# Nanobody mutants against a helix-hairpin-helix protein

The target is a helix-hairpin-helix domain-containing protein from *Usitatibacter palustris*.

Target sequence: MDETPKELFMRTLKVEPSIAGELEAAGFTCLDEVAYVPQDELLEVANVPEAQLLELRRMARIYLLSAESGDSSGMPDV

Starting nanobody, numbered sequentially along the chain: DVQLQESGGGLVQAGGSLRLSCAASGSILSLNVVGWWRQAPGKEREFVARIFNGRRTRLADSVKGRFTISIDSAENTLALQMNRLKPEDTAVYYCFAYRGGDYWGQGTQVTVSS

Co-folded model of the target and the binder:
């Protein structure tokens, strides 16, 4: 009924289904976990380059900070 | 540098309550994110609850209706009130903060017996 983690990551992080699928397969259920789990847990995600995982973390942090302000201007739709 | 220290963990029977506190070395209201995470044996650390800029709260679905997160500005502490505890809530609970960097406490053990 509600949005799956994969769907959430595709919508908010603008990632391809394969990358969102790897996050979901690794047990990530929400943006808070992408943004703030210890780095070694983030980097265990299979089949995604480390640099890309760190960029996704940065995007998740920006998204959450913008969503809490009620203004998404700090995270343009790119 | 933010230093975080948890307290209030312990052993409690299922259905019981426990209140965790986290003391911060600087003003807790100046932190962009403060929150609680937990890690059960053999599992990855999972999100429990957070407060953004001292205002907006979010709780994980598994604890909604049972846990409450709050800031006591007079005591400069973050609190987690845990009610109707279940054995699956057994974990080490970590205080977390973000302000330009990630800060974690050392954790406090919560054990819920049936």
């Amino acid at each position: 009924m509600d949005e799956t983690p994969k769907e959430l990551f595709m919508r908010t992080l603008k990632v391809e289904p394969s990358i969102a699928g790897e996050l979901e397969a690794a047990g990530f259920t929400c943006l808070d976990e992408v943004a703030y789990v210890p780095q070694d847990e983030l980097l265990e995600v299979a089949n995604v380059p480390e640099a890309q995982l760190l960029e996704l973390r940065r995007m998740a942090r920006i998204y959450l900070l913008s969503a809490e302000s009620g203004d998404s201007s700090g995270m343009p739709d790119v | 540098d933010v230093q975080l220290q948890e307290s209030g963990g312990g052993l409690v029977q299922a259905g019981g309550s426990l209140r965790l506190s986290c003391a911060a070395s600087g003003s807790i209201l100046s932190l962009n994110v403060v929150g609680w995470w937990r890690q059960a044996p053999g599992k990855e650390r999972e999100f429990v609850a957070r407060i953004f800029n001292g205002r907006r709260t979010r709780l994980a679905d598994s604890v909604k209706g049972r846990f409450t997160i709050s800031i006591d500005s007079a005591e400069n502490t973050l609190a987690l009130q845990m009610n109707r505890l279940k054995p699956e809530d057994t974990a080490v609970y970590y205080c977390f903060a973000y302000r330009g960097g990630d800060y974690w406490g050392q954790g406090t053990q919560v054990t819920v017996s049936s």

All structures and binding outcomes here come from computed predictions, not from measurements.

## Arginine 58 to isoleucine

Predicted affinity falls with arginine 58 to isoleucine, which removes a positive charge from CDR2. Neither this mutant nor the parent, the starting nanobody, docks reliably, so contacts offer no explanation.

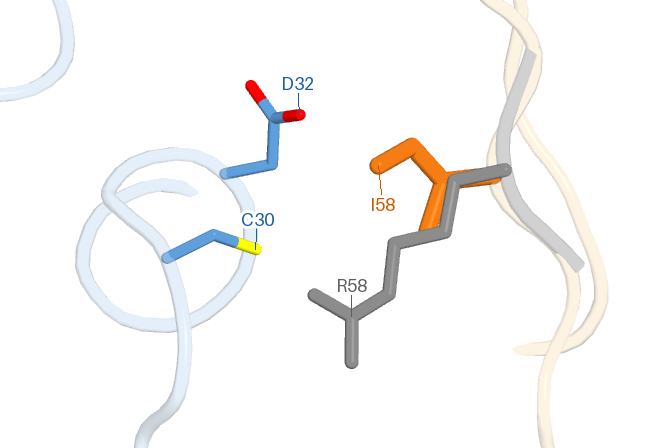
Arginine 58 to isoleucine, overlaid near target Cys30 and Asp32, with the old side chain gray, the new orange and target residues blue. In every panel, a dashed line is a polar contact in that particular model; the text follows the consensus of the predictions, so the two can differ.

## Tyrosine 98 to leucine, aspartate 102 to lysine

Together, tyrosine 98 to leucine and aspartate 102 to lysine are computed to be unfavorable. CDR3 loses a ring and has a charge reversed, but docking remains uncertain and neither change can be singled out.

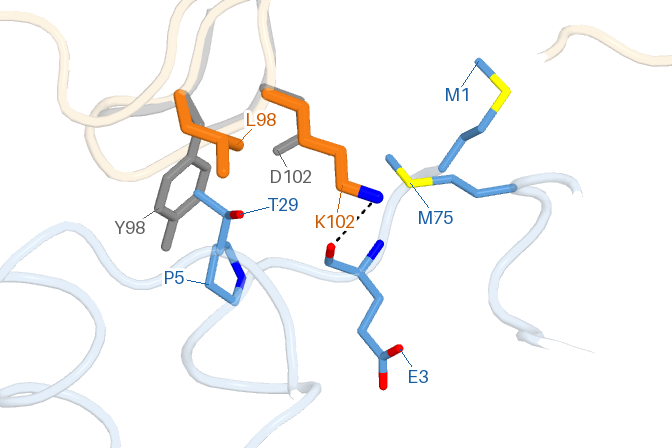
Leu98 and Lys102 in an overlay with target Met1, Glu3, Pro5, Thr29 and Met75.

## Arginine 50 to phenylalanine, phenylalanine 52 to glutamate

Arginine 50 to phenylalanine with phenylalanine 52 to glutamate gives a predicted loss. The pair makes CDR2 more negative, which may suit this acidic target poorly, though there is no dependable pose to check.

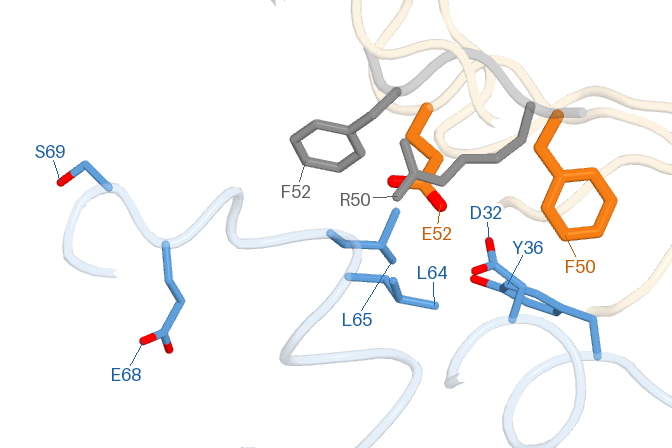
Phe50 and Glu52 with target Asp32, Tyr36, Leu64, Leu65 and Glu68.

## Arginine 58 to methionine, phenylalanine 96 to tyrosine

Combining arginine 58 to methionine with phenylalanine 96 to tyrosine lowers predicted affinity. CDR2 loses a charge and CDR3 gains a hydroxyl, and the binding mode stays unresolved.

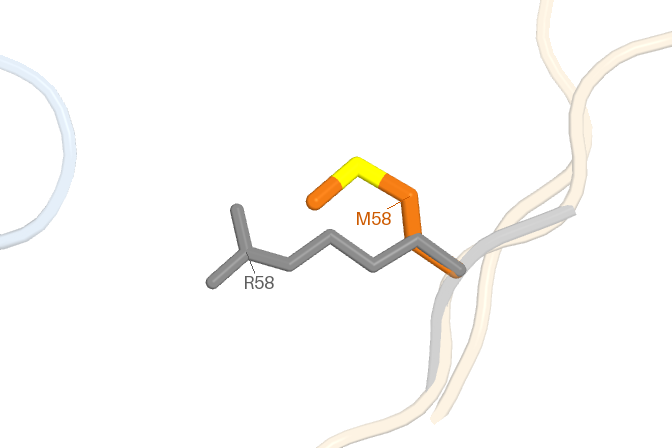
Arginine 58 to methionine in an overlay, with no target residue close enough to draw.

## Asparagine 32 to glycine, arginine 58 to histidine

A predicted loss follows asparagine 32 to glycine plus arginine 58 to histidine. Glycine can loosen CDR1 and histidine shortens the reach of CDR2, but without a trustworthy complex the cause is open.

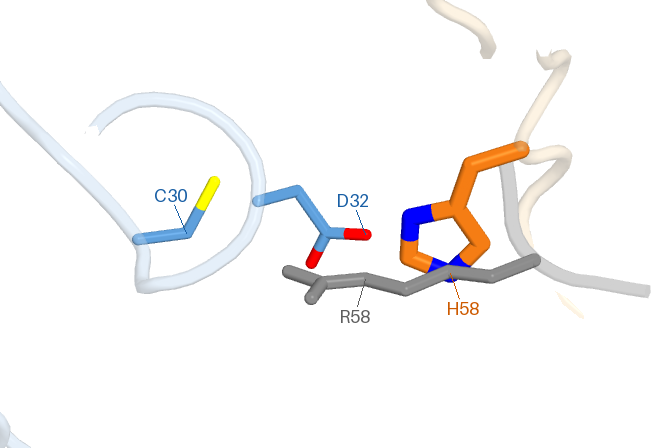
Arginine 58 to histidine with target Cys30 and Asp32.

## Aspartate 102 to phenylalanine

Aspartate 102 to phenylalanine is computed to be unfavorable. Trading this CDR3 carboxylate for a hydrophobic ring leaves the nanobody still without a settled position.

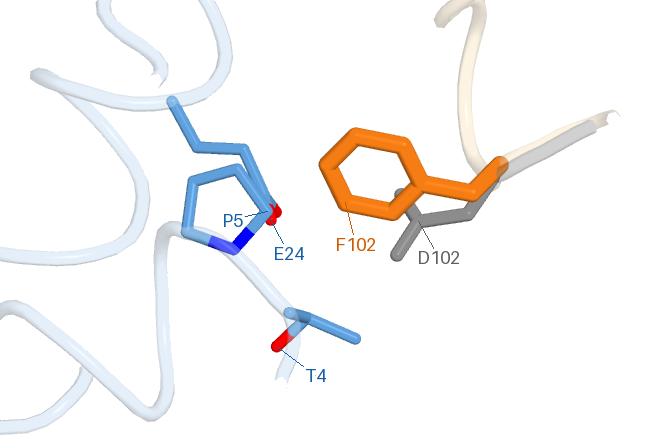
Aspartate 102 to phenylalanine in an overlay with target Thr4, Pro5 and Glu24.

## Aspartate 102 to tryptophan

With aspartate 102 to tryptophan, predicted affinity falls. The larger ring brings no reliable docking either, and the parent remains the starting sequence.

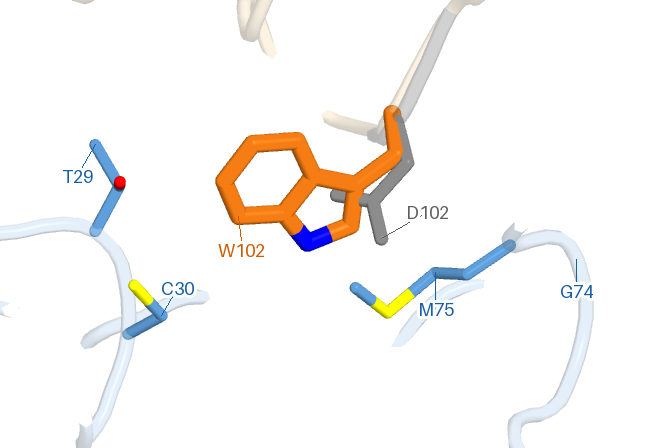
Aspartate 102 to tryptophan in an overlay with target Thr29, Cys30, Gly74 and Met75.

## Phenylalanine 52 to asparagine

Predicted affinity rises with phenylalanine 52 to asparagine. A credible complex now appears, in which Asn52 of CDR2 hydrogen-bonds to target Glu68. A small neutral amide plausibly suits that carboxylate better than a bulky ring. This mutant becomes the parent.

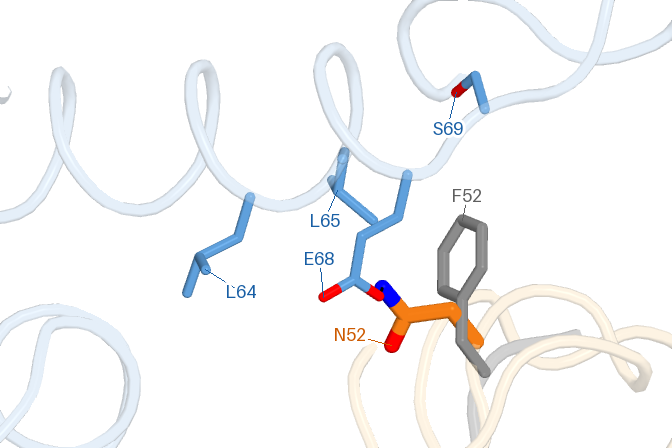
Phenylalanine 52 to asparagine with target Leu64, Leu65, Glu68 and Ser69.

## Valine 33 to glutamate, arginine 58 to histidine

Valine 33 to glutamate, paired with arginine 58 to histidine, is computed to be unfavorable. In the parent, Val33 of CDR1 rests against target Tyr36, and Arg58 forms a salt bridge with target Asp32. The mutant no longer docks reliably. Either a charge in the hydrophobic contact or the missing bridge could be responsible.

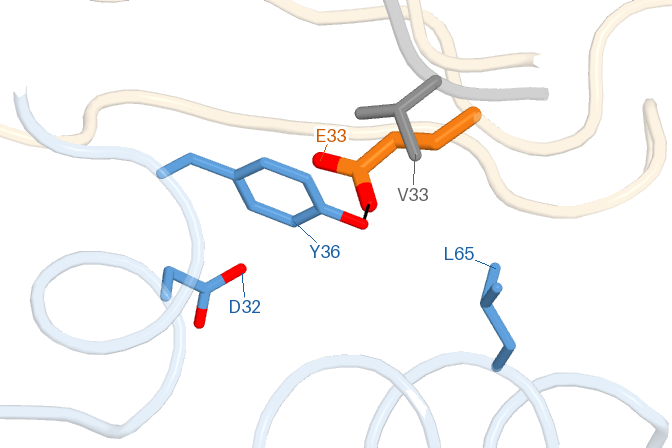
Valine 33 to glutamate with target Asp32, Tyr36 and Leu65.

## Asparagine 32 to lysine

Asparagine 32 to lysine brings a large predicted loss. The parent's Asn32 only grazes target Leu65, yet with lysine the pose becomes uncertain. So light a contact does not explain the size of the effect.

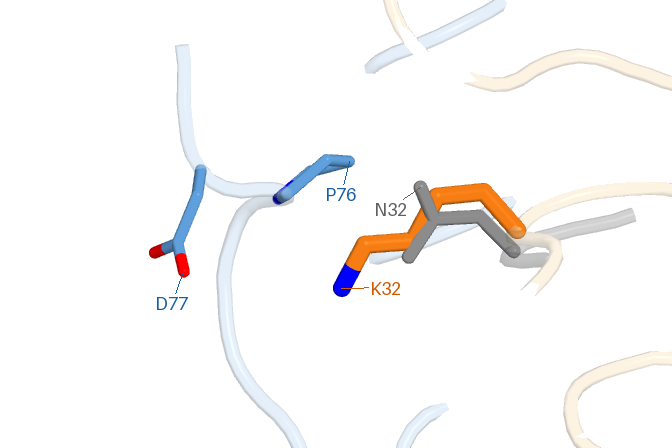
Asparagine 32 to lysine, overlaid on the parent's pose near target Pro76 and Asp77.

## Phenylalanine 96 to valine

Predicted affinity falls sharply on changing phenylalanine 96 to valine. The CDR3 ring lies against target Tyr36 in the parent, while the mutant has no well-defined placement. Valine is probably too small to replace that aromatic surface.

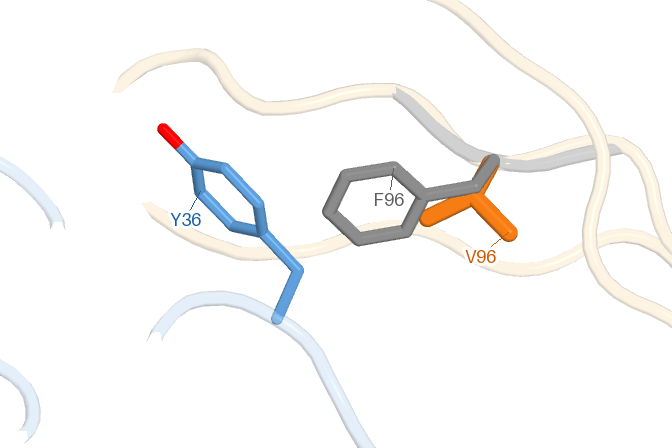
Phenylalanine 96 to valine, overlaid on the parent's pose beside target Tyr36.

## Arginine 50 to tyrosine, phenylalanine 96 to leucine

Arginine 50 to tyrosine with phenylalanine 96 to leucine is computed to be strongly unfavorable. The parent's Arg50 forms salt bridges with target Asp32 and Glu68, and Phe96 meets target Tyr36. Both the charge and that ring are removed, and reliable docking disappears. The share of each change is unknown.

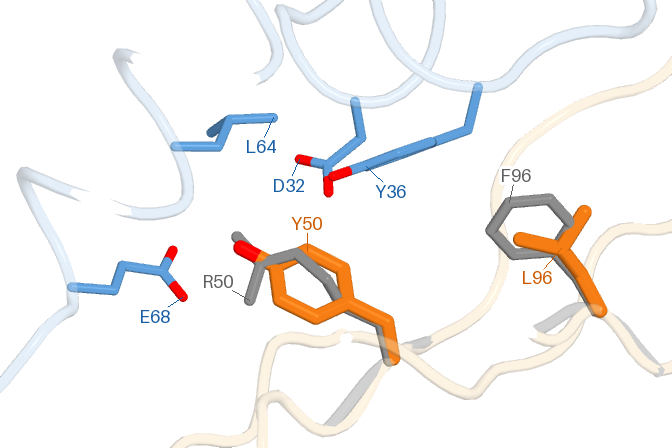
Tyr50 and Leu96, overlaid on the parent's pose with target Asp32, Tyr36, Leu64 and Glu68.

## Asparagine 32 to glutamine, valine 33 to isoleucine

Asparagine 32 to glutamine and valine 33 to isoleucine yield a predicted gain. Gln32 brushes target Leu65 as asparagine did, while Ile33 keeps valine's contact with target Tyr36 and also reaches Leu65. Fuller hydrophobic packing may outweigh the loss of the bridge from Arg50 to target Glu68, though neither change is tested alone. Both pass into the new parent.

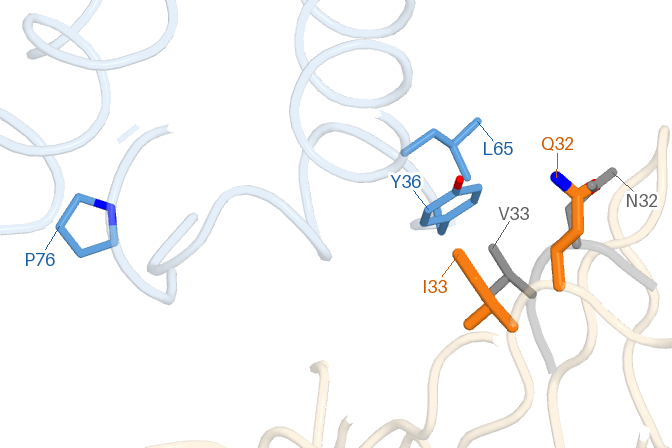
Gln32 and Ile33 with target Tyr36, Leu65 and Pro76.

## Arginine 58 to histidine, arginine 99 to serine

Predicted affinity rises when arginine 58 to histidine accompanies arginine 99 to serine. Arg58 by now only skims target Asp32, whereas His58 lies against target Glu68 and hydrogen-bonds to it. Position 99 in CDR3 has no persistent contact before or after. The new bond is a plausible contributor, but His58 also appeared in two losing pairs and is never isolated. Both changes are kept.

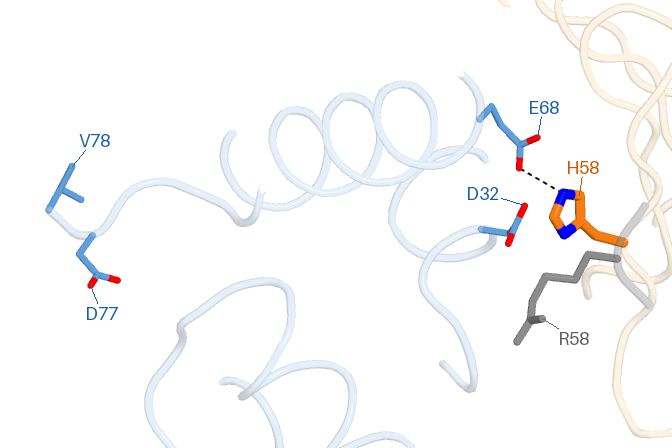
Arginine 58 to histidine with target Asp32, Glu68, Asp77 and Val78.

## Glutamine 32 to lysine

Glutamine 32 to lysine produces a large predicted loss. The faint contact with target Leu65 goes, and lysine finds no lasting partner. Contacts again explain little, but two parents now suggest that this CDR1 position tolerates a neutral amide better than a positive charge.

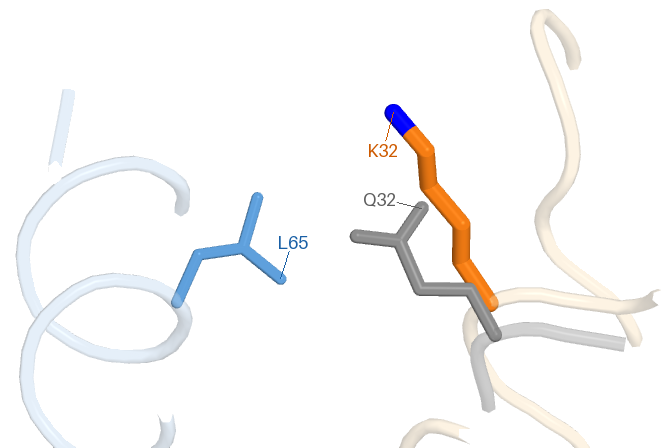
Glutamine 32 to lysine with target Leu65.

## Arginine 50 to histidine

Changing arginine 50 to histidine is computed to be strongly unfavorable. In this parent, Arg50 once more bridges to both target Asp32 and Glu68. His50 instead hydrogen-bonds to Asp32 and sits against it and target Tyr36.

The pose shifts: Asn52 gives up packing against target Glu68 and bonds to the backbone of target Leu64, while His58 engages Asp32. These contacts apparently cannot replace a long, charged side chain spanning the two acids.

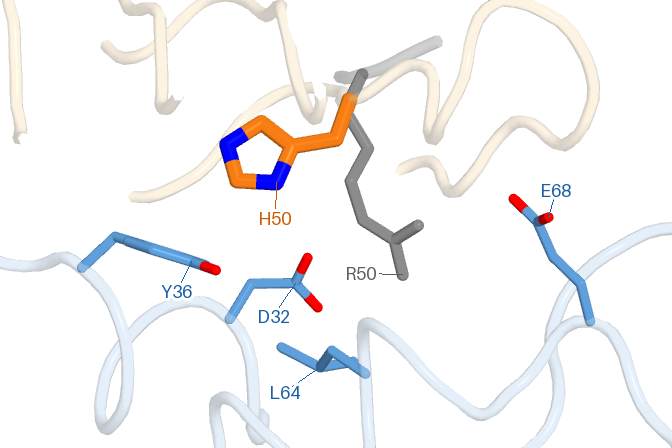
Arginine 50 to histidine with target Asp32, Tyr36, Leu64 and Glu68.

## Arginine 55 to glutamate

Arginine 55 to glutamate gives a predicted gain. Neither side chain at this CDR2 position holds a consistent contact with the target, so the contacts leave the result unexplained. The change is retained.

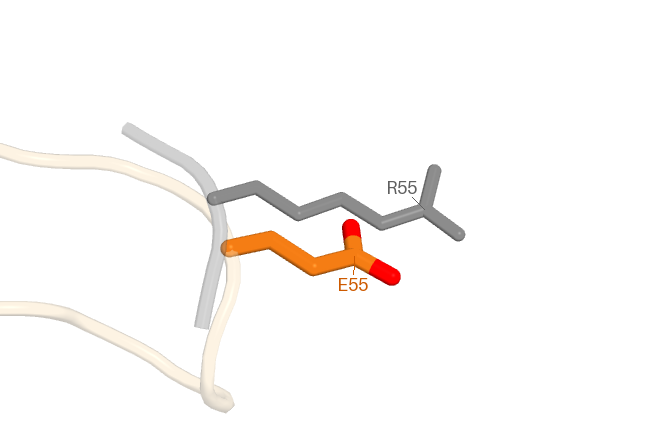
Arginine 55 to glutamate, with no target residue close enough to draw.

## The final design

The best design carries Gln32, Ile33, Asn52, Glu55, His58 and Ser99. Its predicted affinity is far above that of the start, and its interface is modelled with confidence.

Final sequence: DVQLQESGGGLVQAGGSLRLSCAASGSILSLQIVGWWRQAPGKEREFVARINNGERTHLADSVKGRFTISIDSAENTLALQMNRLKPEDTAVYYCFAYSGGDYWGQGTQVTVSS

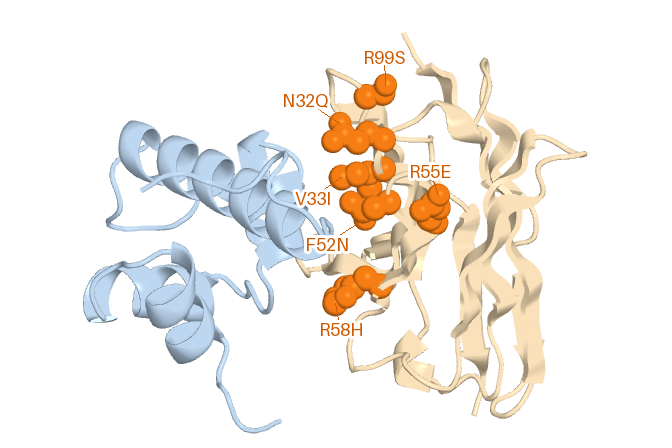
The final complex, with the target pale blue, the nanobody pale orange and side chains that differ from the start as orange spheres.

## What the predictions favor

Target Tyr36 favors hydrophobic and aromatic partners, here the nanobody's Ile33, Trp37, Phe96 and Tyr98. The framework extends this surface: Phe47 covers target Cys30, Asp32 and Glu33, while Arg45 and Trp104 meet target Pro38.

Target Asp32 and Glu68 favor arginine at nanobody position 50, with a small neutral amide at 52. In the final model, Asn52 and Arg56 lie against Glu68, and Arg56 bonds to its backbone. The earlier His58 bond is no longer evident, so it looks less central. Nanobody Asp102 pairs with target Arg61, supporting an acid there, although its replacements were tried only before a reliable pose emerged.

The predictions disfavor lysine at nanobody position 32, shrinking Phe96 and replacing Arg50, and more tentatively an acid at 33. Positive charge seems useful where it meets a target carboxylate, but is dispensable at 55 and 99. Nanobody Glu44 remains close to target Glu41 and Glu44, a possible repulsion that no mutant tests.